Student: A lone histidine sits among glutamates and aliphatic side chains at this site on alanine-phosphoribitol ligase from Bacillaceae. The binder is a nanobody, numbered sequentially rather than by an antibody scheme.

The target, possibly a single domain: MNKEEFIEVAKEIVESDKLELESSFKELGMDSTHVIELLIEYEVEYNIDILDDNLNLDDIKTLGDAYDYISKLVSTK

The starting binder: QVQLVESGGGLVQAGGSLRLSCAASGFTGPIIVMAWYRQAPGKEREWVAAIFIRRGTIKYADSVKGRFTISRDNAKNTVYLQMNSLKPEDTAVYYCYVAADQVYWGQGTQVTVSA

This is the structural model for those sequences.
Amino acid sequence: MNKEEFIEVAKEIVESDKLELESSFKELGMDSTHVIELLIEYEVEYNIDILDDNLNLDDIKTLGDAYDYISKLVSTK
Amino acid sequence: QVQLVESGGGLVQAGGSLRLSCAASGFTGPIIVMAWYRQAPGKEREWVAAIFIRRGTIKYADSVKGRFTISRDNAKNTVYLQMNSLKPEDTAVYYCYVAADQVYWGQGTQVTVSA
Repeated sequence: MNKEEFIEVAKEIVESDKLELESSFKELGMDSTHVIELLIEYEVEYNIDILDDNLNLDDIKTLGDAYDYISKLVSTK
Repeated sequence: QVQLVESGGGLVQAGGSLRLSCAASGFTGPIIVMAWYRQAPGKEREWVAAIFIRRGTIKYADSVKGRFTISRDNAKNTVYLQMNSLKPEDTAVYYCYVAADQVYWGQGTQVTVSA
């Protein structure tokens, strides 16, 4: 999955010009609800099931964590 | 107790219309997304349309753009799918999907579009 395309989608959703994979959701002011909303945008964009029983939101703290998790799901689809 | 109750499916001729409803109840926290998915026989379940509640953003799968309209009634926690210009390839079981603290699925409602 292309990292640059991933970040561009995130910029539209988070409404921030300064997103990197190292960007922390907590430092961006995102609560768990906002993080879930972001993840579902990718679920829709890539037509994958992101929010399943195996997802632990405590493991998704940066945009890079989300990228790694979603890339794994896309590659196994 | 979270419940999703779907209605509105049925048999319709190509070019016709149907309106699906999904009444959501029993949520203790905010609803984040309300959506519709569908699954045709022998195919994987696919996303159709979604409303992202916080931002009010609406998105559609390319295959239904211009033909389907998703909407909701905040007072009733009900999501609708207006399906116009139906085609035989729209035949599927349509599932209501609600994301909140976790993901909830409806039981499914059959939509059959005859040629």

Tutor: That histidine is the target's H34, a helical turn from E37. Every structure and change in binding here is computed from predicted interfaces, not measured. Mutations are always in the binder, and each candidate is compared with the template, the best design so far.

Student: The binder's F52 rests on the target's I40, E41 and V44, R55 touches I13 and pairs with E41, and Y97 hydrogen-bonds to E43. Is a candidate with F52→R, R55→V and Y97→K better or worse?

Tutor: Worse; predicted binding drops. No reliable pose emerges, and the mutations' effects cannot be separated.

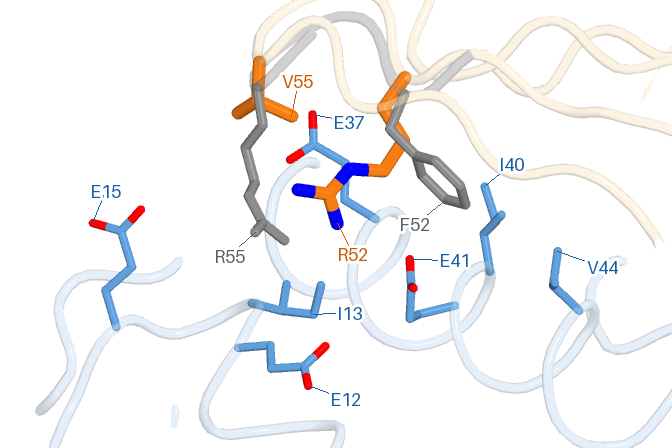
F52→R and R55→V near I13, I40, E41 and V44, with old side chains gray, new ones orange and target residues blue. Here and below, any dashes link polar atoms that lie close in one sampled model; the text follows the consensus of the predictions, so the two can differ.

Student: Would R55→V alone, replacing the CDR2 arginine against the target's I13 and E41, help or hurt?

Tutor: Hurt, by the prediction. Valine's placement is uncertain, but it cannot form the salt bridge, and presumably nothing here compensates.

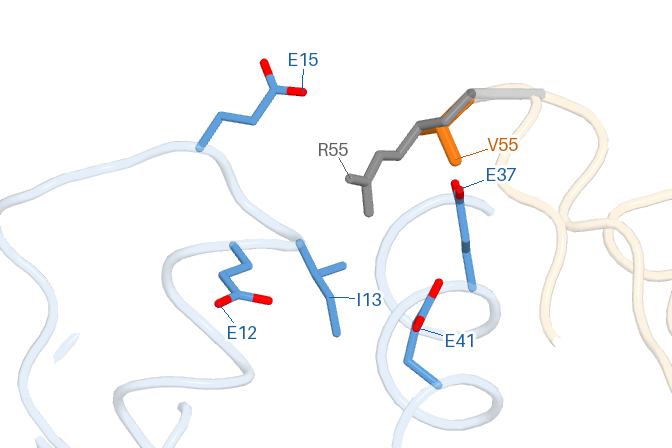
R55→V laid onto the template's pose, near target I13 and E41.

Student: Suppose the template acquires V103→I, where CDR3 meets the target's L51. Which way does binding move?

Tutor: Probably nowhere; the prediction stays flat. Isoleucine touches the same leucine, and its extra carbon seems to add little. The template keeps valine.

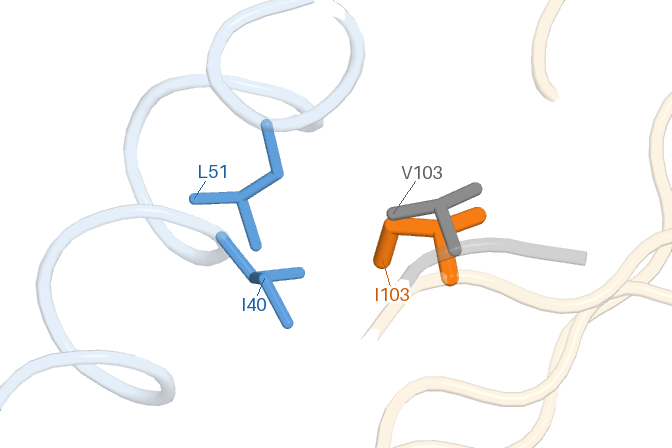
V103→I beside target I40 and L51.

Student: A100 in CDR3 only grazes the target's I36. How does A100→T fare?

Tutor: It fares better in the model and becomes the template. Threonine still only grazes I36, so its own contacts don't explain the gain. The binder's R54 acquires a hydrogen bond to target T33, perhaps through a shift in the loops.

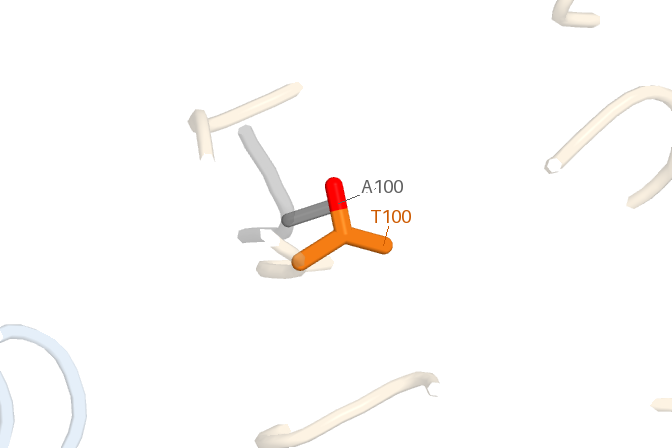
A100→T, with no target residue close enough to be drawn.

Student: In this template, R55 forms salt bridges with the target's E37 and E41. In what direction, if any, would R55→V move binding?

Tutor: Sharply downward, in the prediction, with no dependable pose. Removing a positive charge from between these glutamates is the likely cost.

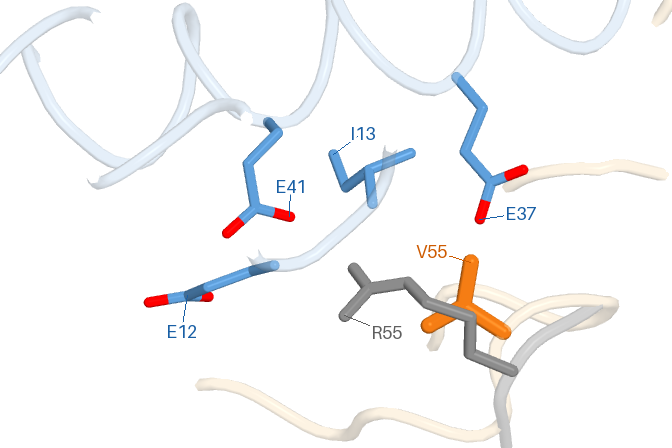
R55→V overlaid on the template's pose, near target E37 and E41.

Student: R54 in CDR2 hydrogen-bonds to the target's T33 and lies along E37, pairing with its charge. Is R54→H worth it?

Tutor: Probably not; binding is predicted to fall. Histidine touches target H34 and E37, with a hydrogen bond to H34 and a backbone one to E37, which the binder's R55 also gains. Being mostly neutral, it apparently cannot make up for the salt bridge.

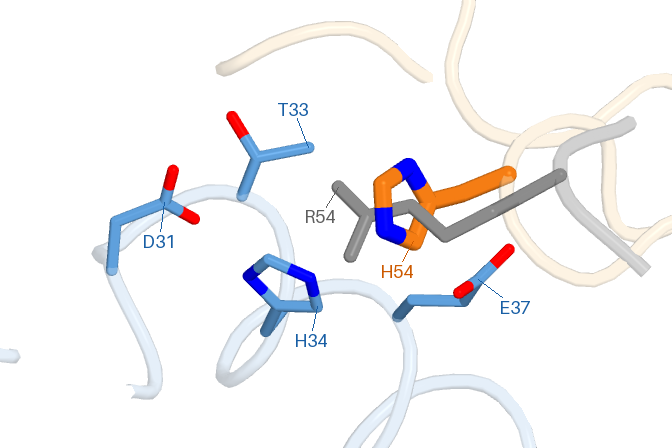
R54→H among target D31, T33, H34 and E37.

Student: I'm considering ordering F52→Y, changing the CDR2 ring that covers the target's I40, E41 and V44. Better or worse?

Tutor: Worse; modelled binding drops, and the pose is unresolved. The added hydroxyl may crowd the patch or be buried without a partner.

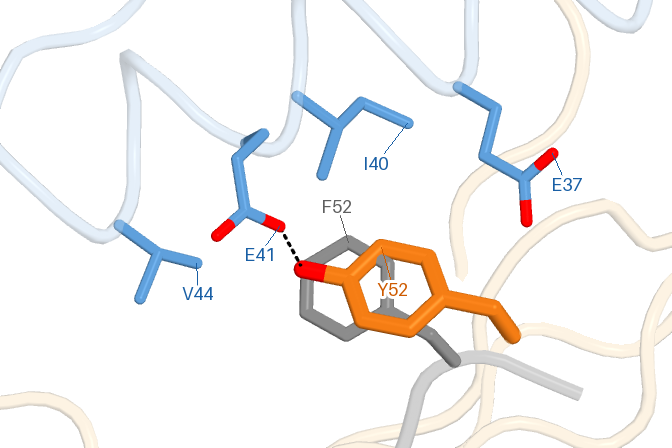
F52→Y against target E37, I40, E41 and V44.

Student: Would R54→Q help or hurt, given arginine's bonds to the target's T33 and E37?

Tutor: It is expected to hurt. There is no trustworthy pose to inspect, but glutamine offers hydrogen bonds without the charge that probably suits E37.

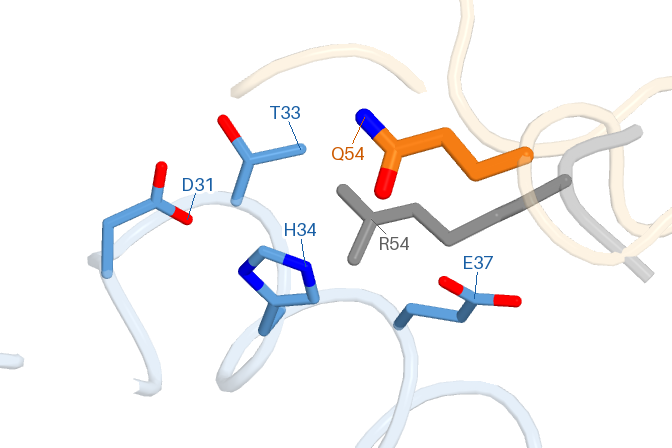
R54→Q near target D31, T33, H34 and E37.

Student: And if that same partner of target T33 and E37 undergoes R54→N, which way does binding go?

Tutor: Downward, most likely. The modelled asparagine scarcely reaches either residue, suggesting that length matters along with charge.

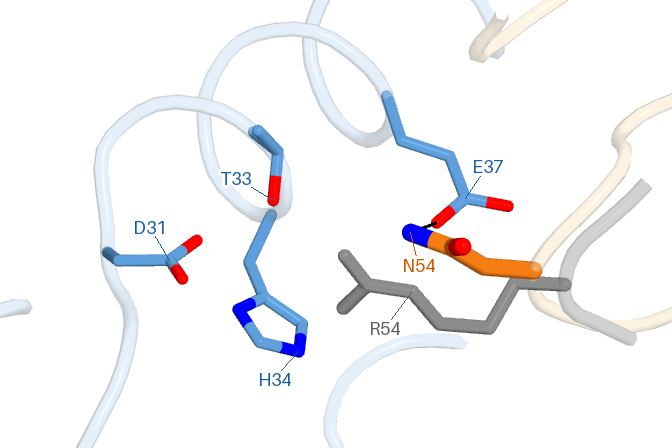
R54→N near target D31, T33, H34 and E37.

Student: The binder's V33 and Y97 both touch the target's I40, Y97 also bonds to E43, and R54 holds T33 and E37. How does V33→Y with R54→S and Y97→T fare?

Tutor: It fares worse in the prediction and finds no clear placement. Losing arginine fits the earlier results, though added bulk at 33 or the missing ring at 97 could contribute.

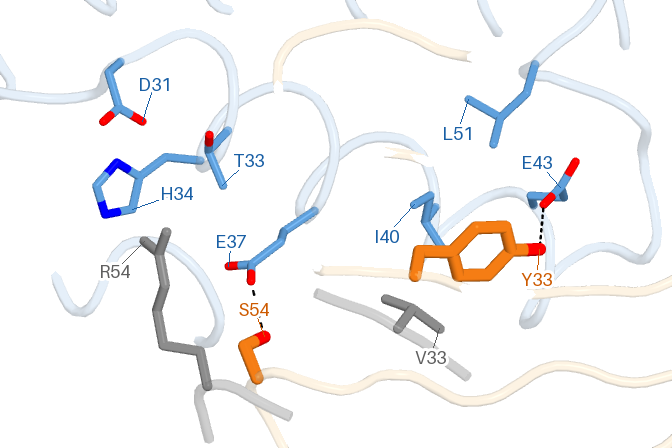
R54→S and V33→Y, with target T33, E37, I40 and E43.

Student: I32 in CDR1 leans on the target's T33 and E37. Where, if anywhere, would I32→F move binding?

Tutor: Far downward, by the model. The pose is uncertain, but a rigid ring may be too large to fit against this helix.

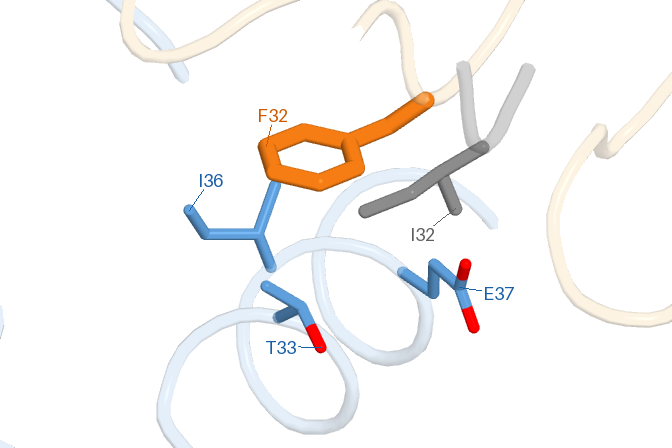
I32→F beside target T33, I36 and E37.

Student: I'm thinking about R55→V, T57→L and V103→I together. R55 pairs with the target's E37 and E41, T57 has no lasting contact, and V103 touches L51. Worth it?

Tutor: Probably, yes. A large gain is predicted, and all three mutations enter the template. V55 just brushes target E12, I13 and E37, L57 settles against E12, and I103 stays on L51. The binder's F52 now reaches I13, R54 hydrogen-bonds to the I13 backbone, and K59 pairs with E45. Gone are the links from binder R45 to target D49, W47 to N47, and R54 to T33.

Student: How does that square with R55→V alone?

Tutor: A mutation's effect depends on its neighbours. Leucine may let CDR2 pack against the target helix carrying E12 and I13, making that arginine dispensable. T57→L is the new ingredient, but this candidate doesn't isolate it.

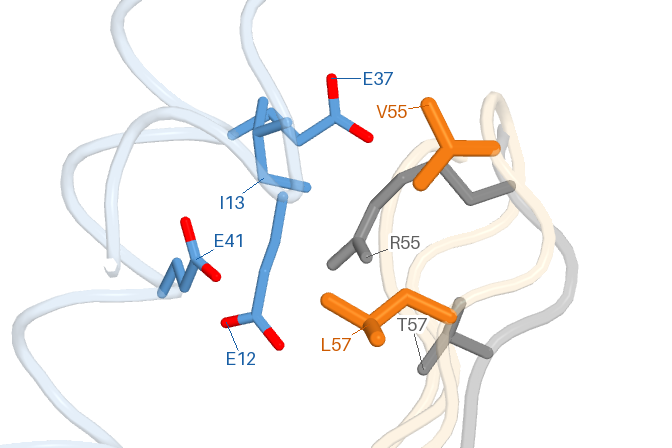
R55→V and T57→L near target E12, I13, E37 and E41.

Student: With F52 now contacting the target's I13 as well as I40, E41 and V44, is F52→Y better or worse?

Tutor: Much worse; predicted binding drops steeply, leaving no credible pose. A more enclosed ring plausibly has even less room for a hydroxyl.

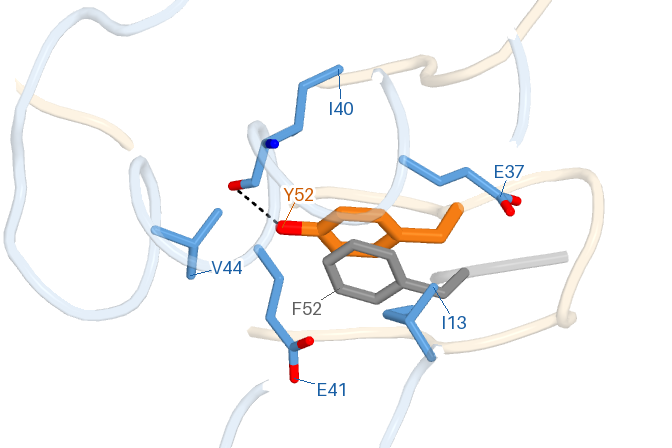
F52→Y among target I13, I40, E41 and V44.

Student: R54 touches the target's H34, pairs with E37 and bonds to the I13 backbone, while L57 rests on E12 and Y97 on I40. Would R54→K, L57→E and Y97→R help or hurt?

Tutor: Hurt, the model says. R97 forms a salt bridge with target E43, and the binder's Y37 hydrogen-bonds there too. But K54 makes only a hydrogen bond to H34, and E57 sits near the like charges of E12 and E41. Binder F52 also loses I13, and W47 its bond to the V44 backbone. Repulsion and lost contacts probably outweigh the gains together.

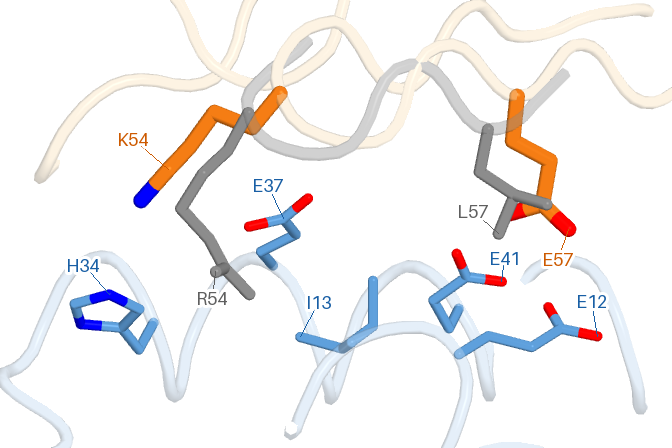
R54→K and L57→E with target E12, H34, E37 and E41.

Student: Imagine V33→R, R54→K and Y97→W in the template. V33 and Y97 lie on the target's I40, and R54 engages I13, H34 and E37. Which way does binding move?

Tutor: Downward, most likely, and the predicted fall is large. Without a settled pose, crowding around I40 and the loss of arginine's contacts at 54 are only guesses.

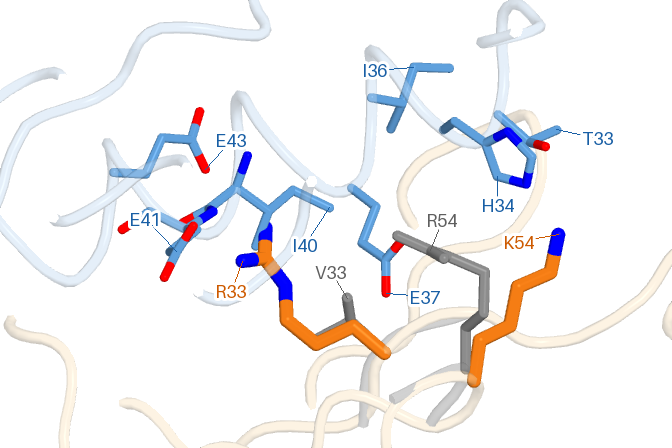
R54→K and V33→R laid onto the template's pose, near target H34, E37 and I40.

Student: I32 currently touches the target's T33, I36 and E37. How does I32→V fare?

Tutor: It fares better computationally and is carried forward as the template. Valine keeps T33 and E37 but gives up I36. The binder's V33 and F52 now reach target E37, and I53 makes a backbone hydrogen bond to it. Trimming the side chain may let both loops sit closer.

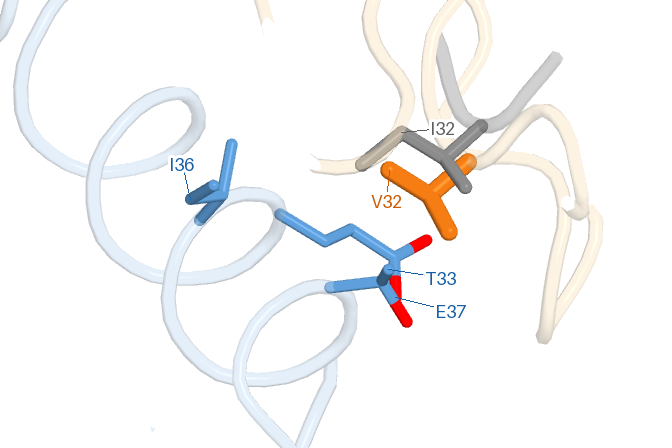
I32→V beside target T33, I36 and E37.

Student: F52 now nestles among the target's I13, E37, I40, E41 and V44. In what direction would F52→R move binding?

Tutor: Steeply downward, in the prediction, with no convincing pose. Despite the nearby acids, this spot seems to need a nonpolar ring. Glutamates offer carbon stems for packing as well as charged tips.

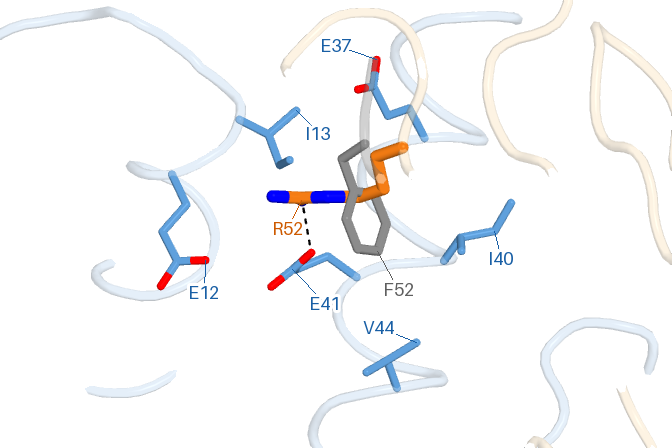
F52→R among target I13, E37, I40, E41 and V44.

Student: What about V32→T, where valine meets the target's T33 and E37? Worth it?

Tutor: Not for binding; no change is expected. Threonine keeps those contacts, and the binder's I103 picks up target I40. Its shape resembles valine's, so size appears to matter more than polarity here. Valine stays.

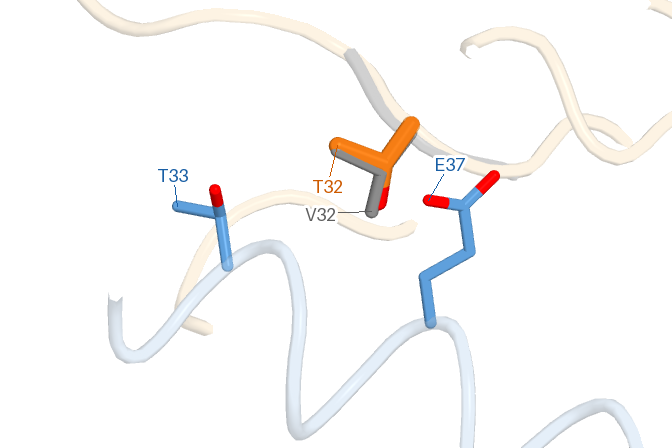
V32→T beside target T33 and E37.

Student: L57 lies against the target's E12 and I13. If I order L57→S, should I expect better or worse?

Tutor: Far worse; computed binding drops heavily. Serine makes no persistent contact, binder V32 loses target T33, and F52 loses I13 and E37. New links from binder Y37 to target E43 and R45 to D52 don't compensate. This single mutation supports the idea that leucine helps seat CDR2.

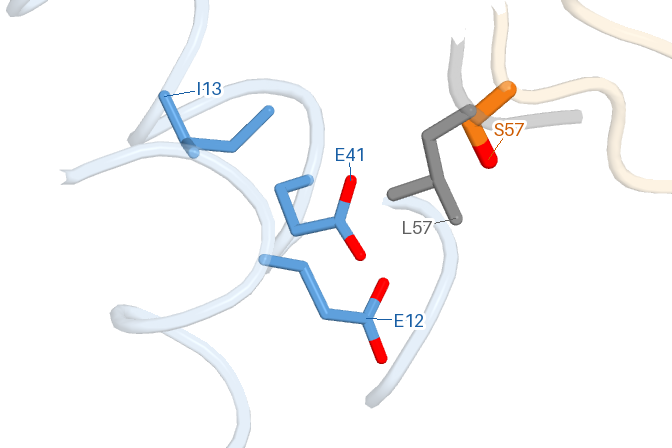
L57→S near target E12, I13 and E41.

Student: Which design comes out best overall?

Tutor: The one carrying I32→V, R55→V, T57→L, A100→T and V103→I. It is predicted to bind far better than the start, with a confidently modelled interface.

Its sequence is: QVQLVESGGGLVQAGGSLRLSCAASGFTGPIVVMAWYRQAPGKEREWVAAIFIRVGLIKYADSVKGRFTISRDNAKNTVYLQMNSLKPEDTAVYYCYVATDQIYWGQGTQVTVSA

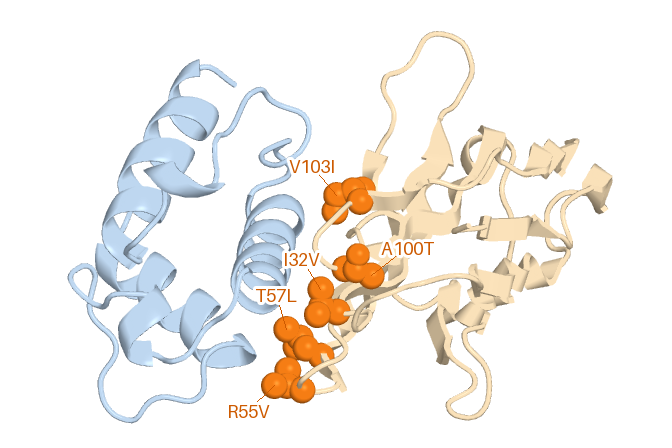
The final complex, with the target pale blue, the binder pale orange and side chains that differ from the start as orange spheres.

Student: So what does this target want from a binder?

Tutor: The predictions favor a nonpolar centre flanked by positive charge, mostly from CDR2. Phenylalanine at binder position 52 covers the target patch around I13, I40 and V44, and leucine at 57 extends the packing to E12 and I13. In the final model, arginine at 54 pairs with target D31 and E37 while resting on H34. Lysine at 59 pairs with E12, E41 and E45, though no candidate varies it.

Around these, the predictions favor a small branched residue at binder position 32 and threonine at 100. Binder V33 and Y97 cover target I40, though they change only in combinations, and either valine or isoleucine at 103 suits target L51. The things to avoid are a bulky ring at 32, a hydroxyl or charge at 52, shorter neutral residues at 54, serine and probably acids at 57, and giving up arginine at 55 without compensating packing nearby.